Researcher: The target is a Xanthomonadaceae protein containing a regulator of ribonuclease activity B domain. Its sequence is: MNSLEDIRALFADLREQTDWNVDGPLTWGYYFTDTSRERLKPLADHLAANGYRFVELYATEDNKRYFLHMERIERLRPETLFNRNQQMEALAAEFGVETFDGIDVEGPPG

The starting binder is a nanobody: QVQLVESGGGLVQAGGSLRLSCAASGFTVSRRYMHWYRQAPGKEREWVAAIIQPGGETHYADSVKGRFTISRDNAKNTVYLQMNSLKPEDTAVYYCNVRLVSRDLGLNDYWGQGTQVTVSS

Where does it sit?

Modeller: Across a helical patch, including the target's Leu10, Asp13 and Leu14, and strands bearing its acidic Glu56, Asp104 and Glu106. Numbering is sequential along each chain, not an antibody scheme. All structures and binding effects here are computed, not measured.

Researcher: The binder's Tyr33, in CDR1, contacts the target's Thr27 and Glu106 and hydrogen-bonds to Glu71. What is your verdict on Tyr33Asp?

Modeller: Very unfavourable; predicted binding drops sharply, with no reliable pose. Aspartate probably loses the ring's packing while bringing negative charge near the glutamates.

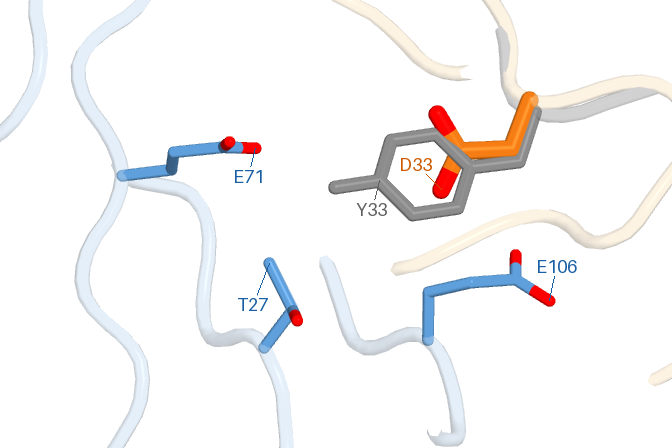
Tyr33Asp, overlaid on the earlier pose, with the target's Thr27, Glu71 and Glu106 (old side chain gray, new orange, target residues blue). Throughout, dashed lines are the polar contacts of just the one model drawn; the text goes by what most predictions agree on, which may be fewer bonds.

Researcher: Arg31, also in CDR1, forms a salt bridge with the target's Glu56 and lies against Tyr58. Is Arg31Asn bad news?

Modeller: Yes, predicted binding suffers, and the placement becomes uncertain. Short, neutral asparagine presumably cannot replace that charge pair.

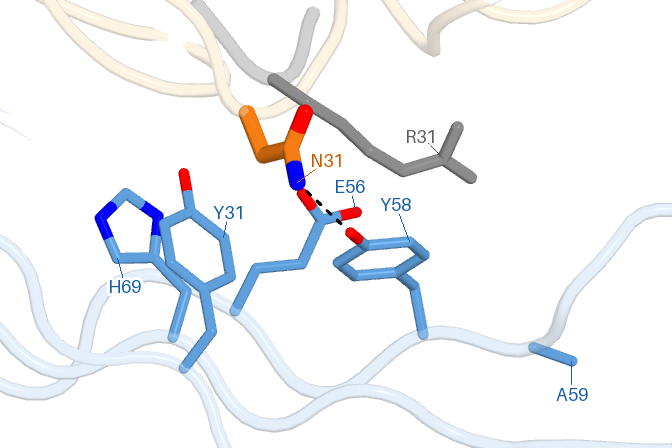
Arg31Asn with the target's Glu56, Tyr58 and His69.

Researcher: Arg32 in CDR1 hydrogen-bonds to the target's Tyr31 and pairs with its Asp104. Should I prioritize Arg32Lys?

Modeller: Yes; predicted binding rises greatly, making this the working design. Lysine keeps the salt bridge but not the hydrogen bond. The binder's Leu105 gains the target's Leu10, while Tyr33 loses its bond to Glu71. A slimmer cation may let the loops settle better, though the contacts don't explain so large a gain.

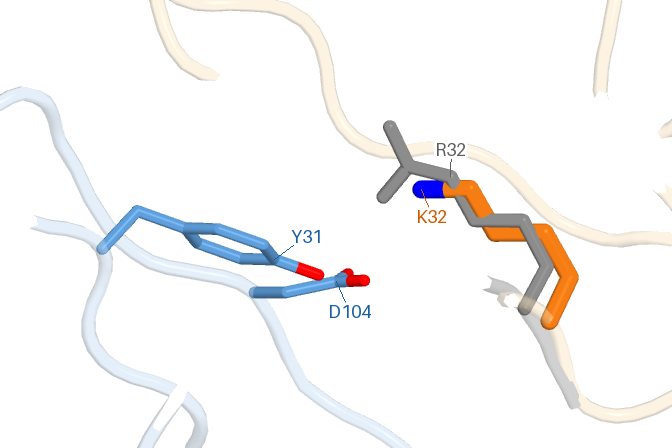
Arg32Lys with the target's Tyr31 and Asp104.

Researcher: Arg31 holds the target's Glu56 and Tyr58, Tyr33 meets Glu106, and Pro54 in CDR2 meets Arg53 and Val55. Is binding lost with Arg31Lys, Tyr33Arg and Pro54Phe?

Modeller: Yes, it is predicted to decline steeply. Lys31 keeps only Glu56, Phe54 keeps only Val55, and Arg33 bonds to the backbone of the target's Gly107 and Pro108. The binder's framework Trp47 leaves Pro109 and Gly110, suggesting a shifted fit, but no single substitution can be blamed.

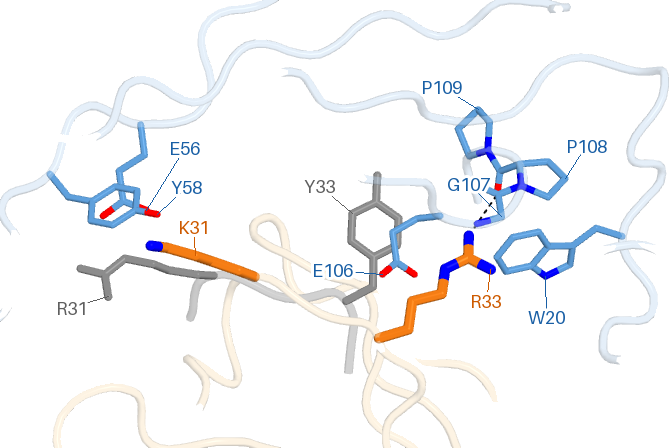
Arg31Lys and Tyr33Arg with the target's Glu56, Tyr58, Gly107 and Pro108.

Researcher: The binder's own Asp104, in CDR3, only grazes the target's Asn2. How do you rate Asp104Ser?

Modeller: Strongly unfavourable; modelled binding goes down and no dependable pose emerges. So faint a contact doesn't explain that; loop shape may be involved.

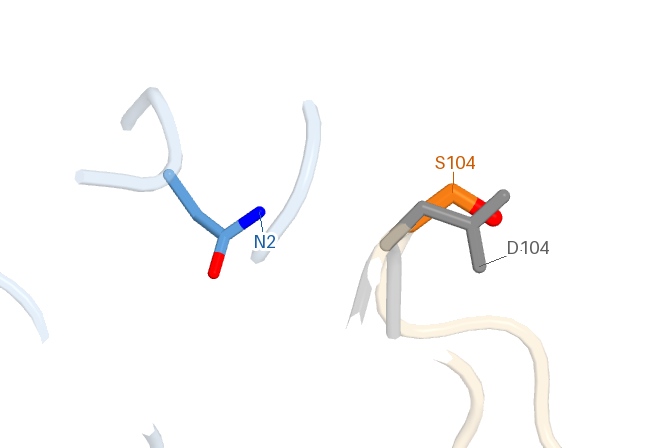
Asp104Ser with the target's Asn2.

Researcher: Val101 in CDR3 lightly brushes the target's Ile103, Asp104 and Val105. Frankly, is Val101Asn bad news?

Modeller: Yes, predicted binding suffers badly, without a settled pose. A polar amide may be costly to bury beside these largely nonpolar neighbours.

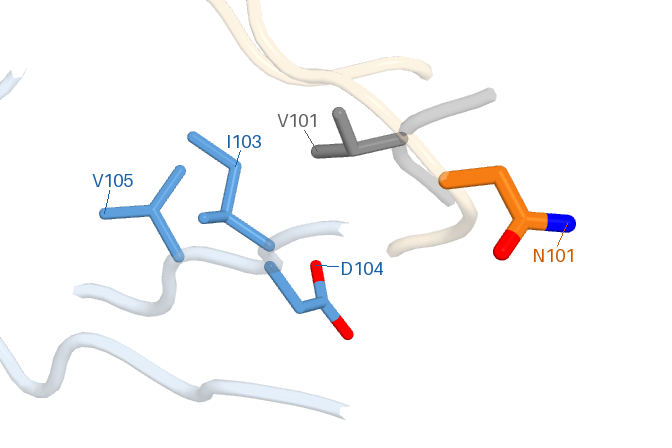
Val101Asn, overlaid on the earlier pose, with the target's Ile103, Asp104 and Val105.

Researcher: Arg31 engages the target's Glu56 and Tyr58. In CDR3, Arg99 rests on the target's Thr18 and Trp20, and Gly106 has no lasting contact. Should I prioritize Arg31His, Arg99Lys and Gly106Lys together?

Modeller: No particular reason; predicted binding is about unchanged, so the working design stays. His31 hydrogen-bonds to Glu56 and keeps Tyr58, Lys99 retains both partners, and Lys106 skims Asp13. Tyr33 regains Glu71, but Lys32 loses its salt bridge. Gains and losses may cancel.

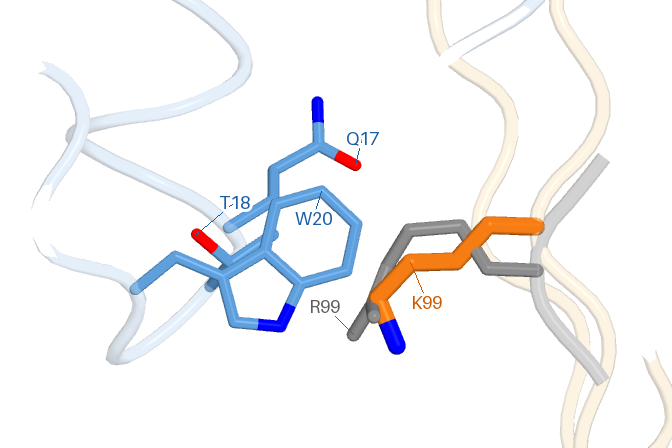
Arg99Lys with the target's Gln17, Thr18 and Trp20.

Researcher: Tyr33 lies against the target's Glu106. Is binding lost with Tyr33Arg alone?

Modeller: Yes, predicted binding declines heavily, and the binder has no clear placement. Despite the nearby acids, this spot seems to suit a ring better than a flexible cation.

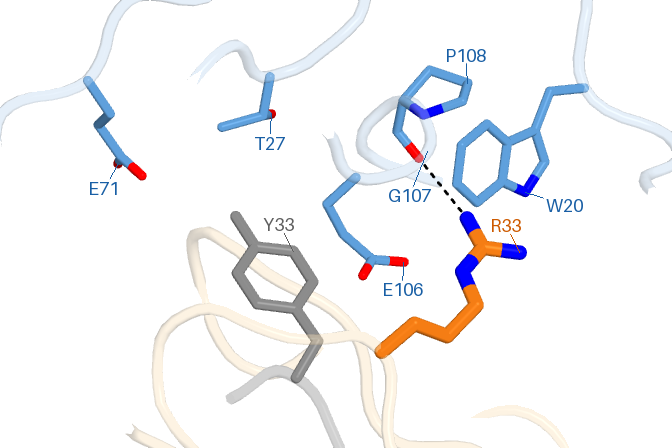
Tyr33Arg with the target's Thr27, Glu71 and Glu106.

Researcher: Besides Tyr33 on Glu106, the binder's His59 in CDR2 touches the target's Pro109, and Leu107 in CDR3 covers Asp13, Leu14 and Gln17. Your verdict on Tyr33Phe, His59Gln and Leu107Ile?

Modeller: Very unfavourable; computed binding falls, with no trustworthy pose. Several packing surfaces change together, so the cause can't be isolated.

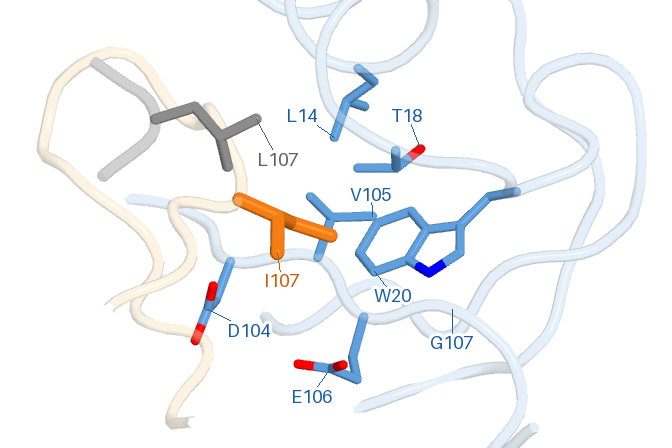
Leu107Ile, overlaid on the earlier pose, with the target's Leu14, Thr18 and Trp20.

Researcher: The binder's Ile52, in CDR2, contacts the target's Pro109, its Asp104 grazes Asn2, and its Gly106 has no steady partner. Are Ile52Thr, Asp104Ser and Gly106Arg together bad news?

Modeller: No, good news: predicted binding rises, and this becomes the working design. Arg106 forms a salt bridge with the target's Asp13, while Thr52 just brushes Pro109, and Ser104 skims Asn2 and Asp6. The binder's Tyr33 gains Pro109, Val101 gains Leu10, and Leu107 adds a backbone hydrogen bond to Asp13. The new charge pair plausibly helps, but the credit belongs to the set. Asp104Ser fared badly alone, so context evidently matters.

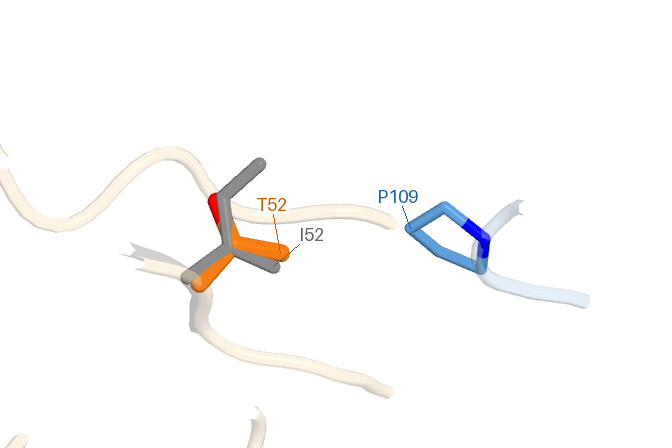
Ile52Thr with the target's Pro109.

Researcher: In CDR3, Val101 now meets the target's Leu10 and Asp104, Ser104 skims Asn2 and Asp6, and Leu105 nestles among Asn2, Asp6, Ile7, Leu10 and Ile103. Should I prioritize Val101Lys, Ser104Lys and Leu105Phe?

Modeller: No, deprioritize them; predicted binding plunges, leaving no credible pose. Added charge and bulk may crowd this hydrophobic patch, though their shares are unknown.

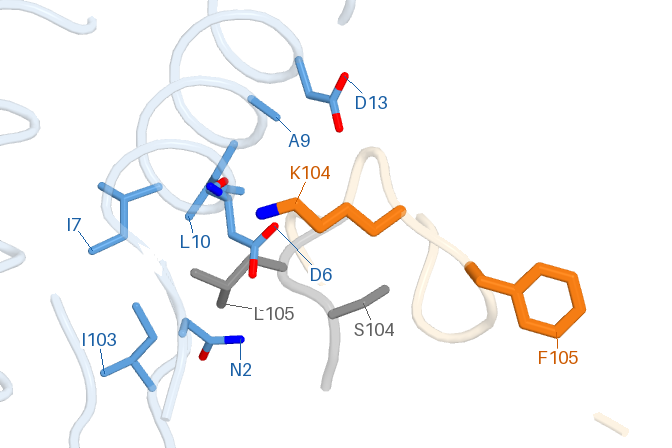
Leu105Phe and Ser104Lys, overlaid on the earlier pose, with the target's Asn2, Asp6, Ile7, Leu10 and Ile103.

Researcher: With the binder's Leu105 in that same niche, is binding lost with Leu105Asn alone?

Modeller: Yes, predicted binding declines. Asn105 hydrogen-bonds to the target's Asn2 and still touches Asp6, but gives up Ile7, Leu10 and Ile103. The polar bond apparently cannot repay the lost hydrophobic burial.

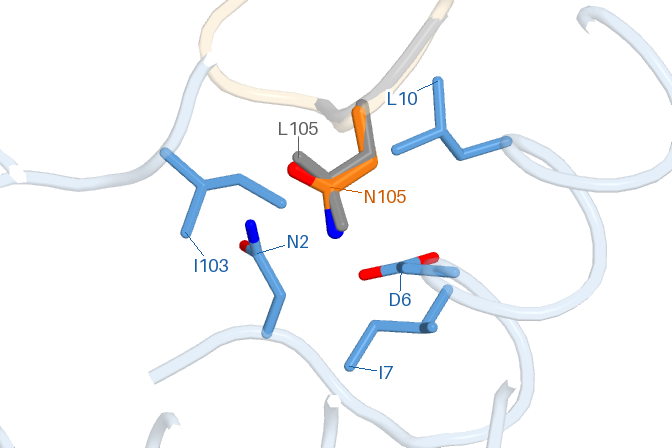
Leu105Asn with the target's Asn2, Asp6, Ile7, Leu10 and Ile103.

Researcher: The binder's Leu107 covers the target's Asp13, Leu14 and Gln17, its backbone bonded to Asp13. What verdict would you give Leu107Asn?

Modeller: Strongly unfavourable; modelled binding goes down and the pose is unresolved. Asparagine is similar in size but polar, so nonpolar contact with the helix probably matters.

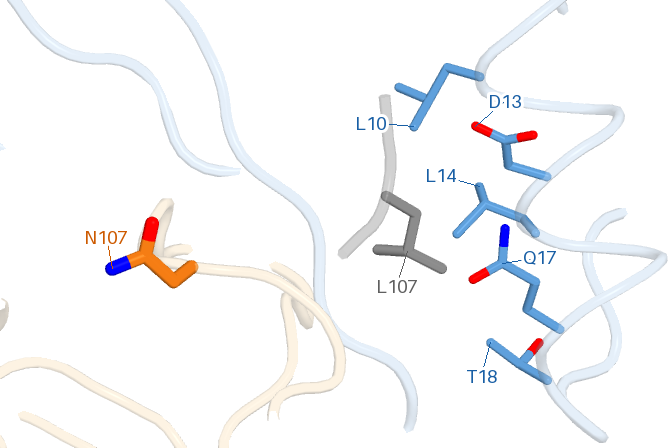
Leu107Asn, overlaid on the earlier pose, with the target's Asp13, Leu14 and Gln17.

Researcher: Between those two binder leucines, Arg106 pairs with the target's Asp13. Are Leu105Asp, Arg106Trp and Leu107Phe together bad news?

Modeller: Yes, predicted binding suffers severely, with no convincing pose. The set puts an acid in the hydrophobic niche, removes a salt bridge and adds bulky rings; any of these could contribute.

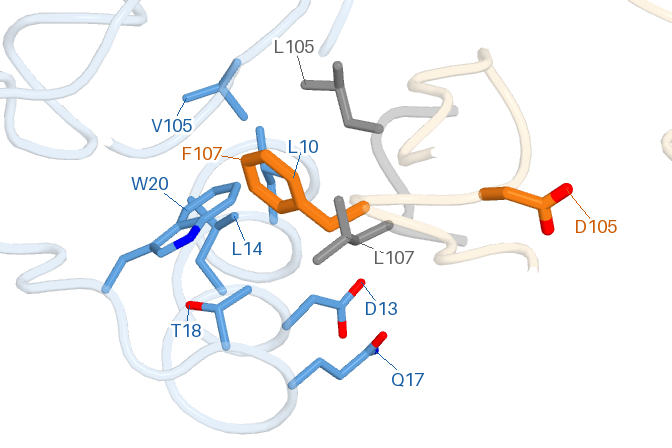
Leu107Phe and Leu105Asp, overlaid on the earlier pose, with the target's Leu10, Asp13, Leu14 and Gln17.

Researcher: Asp109 in CDR3 makes only glancing contact with the target's Gln17. Should I prioritize Asp109Val?

Modeller: Yes; predicted binding rises, and it joins the working design. Valine touches Gln17 just as lightly, so contacts don't explain the gain. Removing negative charge near an acidic target may help.

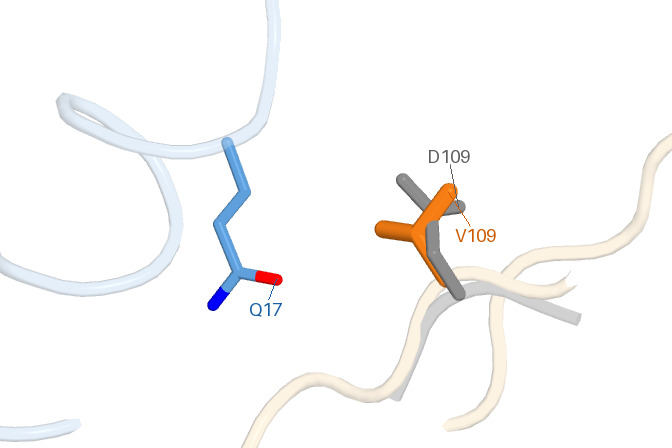
Asp109Val with the target's Gln17.

Researcher: The binder's Leu107 still covers the target's Asp13, Leu14 and Gln17, now with backbone bonds to both Asp13 and Gln17. Is binding lost with Leu107Ile alone?

Modeller: Yes, it is expected to decline. Isoleucine keeps touching Asp13 and Gln17 but loses Leu14 and both hydrogen bonds, and the binder's Val101 leaves Leu10. Branching nearer the backbone probably spoils the fit, so shape counts alongside hydrophobicity.

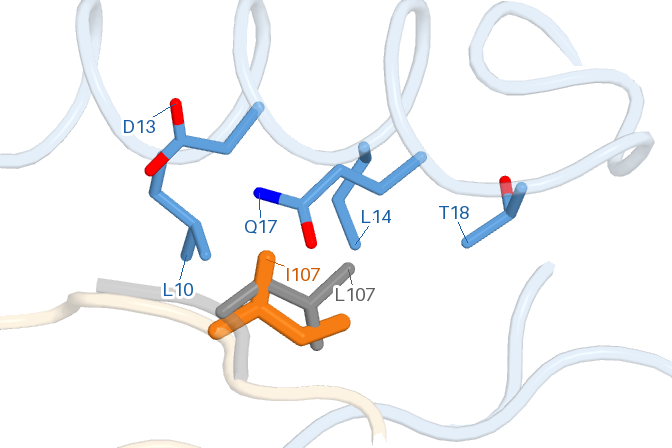
Leu107Ile with the target's Leu10, Asp13, Leu14 and Gln17.

Researcher: The binder's Arg31 still pairs with the target's Glu56 and leans on Tyr58. How do you rate Arg31Met?

Modeller: Unfavourable; predicted binding goes down. Methionine touches both residues but cannot form the salt bridge, although the binder's Gln53 gains a hydrogen bond to Glu71. Packing alone seems insufficient here.

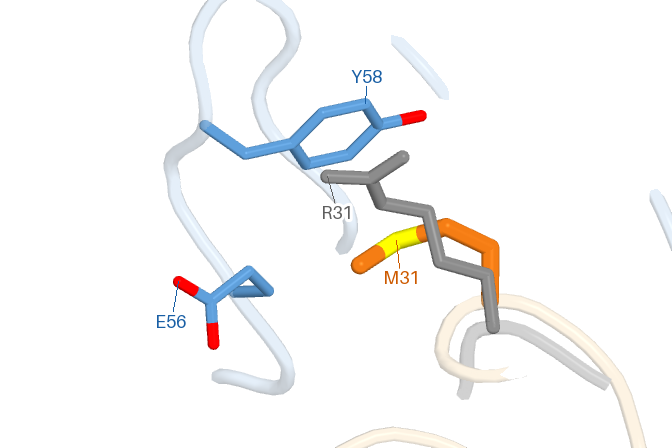
Arg31Met with the target's Glu56 and Tyr58.

Researcher: Starting again from Arg31 on the target's Glu56 and Tyr58, is Arg31Tyr bad news?

Modeller: Yes, predicted binding suffers greatly. The ring keeps Tyr58 but loses Glu56 altogether, which suggests that engaging this acid matters more than aromatic contact.

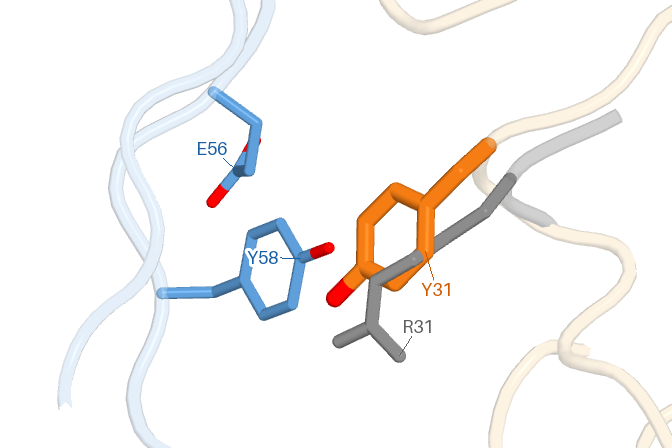
Arg31Tyr with the target's Glu56 and Tyr58.

Researcher: The binder's Tyr33 spans the target's Glu106 and Pro109. Should I prioritize Tyr33Ile?

Modeller: No, deprioritize it; predicted binding falls. Isoleucine keeps Glu106 but loses Pro109, though the binder's Val109 settles against Gln17. It probably lacks the ring's reach and flat face.

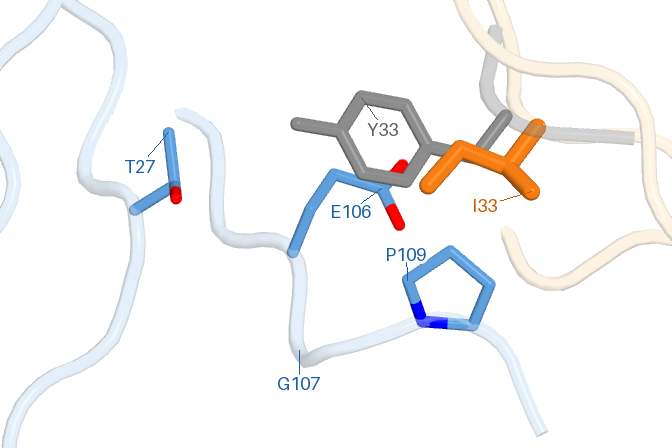
Tyr33Ile with the target's Glu106 and Pro109.

Researcher: Which design is best overall?

Modeller: The one carrying Arg32Lys, Ile52Thr, Asp104Ser, Gly106Arg and Asp109Val. It is predicted to bind far better than the start, with a confidently modelled interface. Its sequence is: QVQLVESGGGLVQAGGSLRLSCAASGFTVSRKYMHWYRQAPGKEREWVAAITQPGGETHYADSVKGRFTISRDNAKNTVYLQMNSLKPEDTAVYYCNVRLVSRSLRLNVYWGQGTQVTVSS

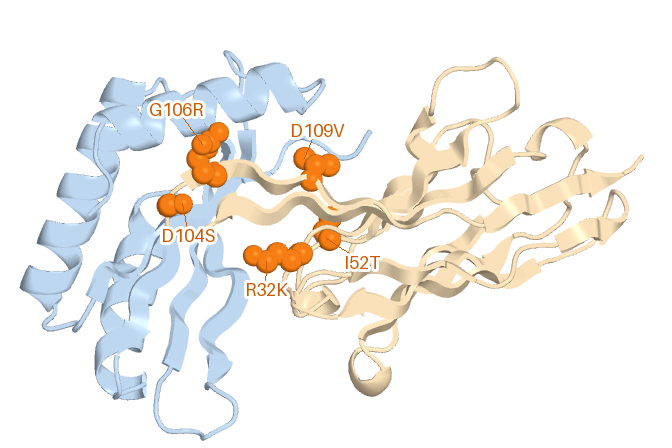
The whole final complex, with the target pale blue, the binder pale orange and side chains that differ from the start as orange spheres.

Researcher: What does this target want from a binder?

Modeller: The predictions favour well-fitted nonpolar side chains surrounded by positive charges that meet the target's acids. On the binder, that means leucine at 105 against the target's Ile7, Leu10 and Ile103, leucine at 107 against Leu14, valine at 101 beside Leu10, and tyrosine at 33 across Glu106 and Pro109.

For charge, they favour the binder's Arg31 facing Glu56, Lys32 facing Asp104 and Arg106 facing Asp13, though Arg106 is supported only as part of a set. At binder position 109, valine is preferred to aspartate. The binder's Arg103, paired with Asp101, and Trp47, on Pro109 and Gly110, also belong to the modelled interface, but no substitution probes them.

The predictions argue against asparagine at binder positions 101, 105 and 107, isoleucine at 107, and aspartate, arginine or isoleucine at 33. They also disfavour asparagine, methionine or tyrosine at 31; histidine, which still bonds to Glu56, is tolerated in one combination. Even on this acidic surface, positive charge appears useful only where it fits.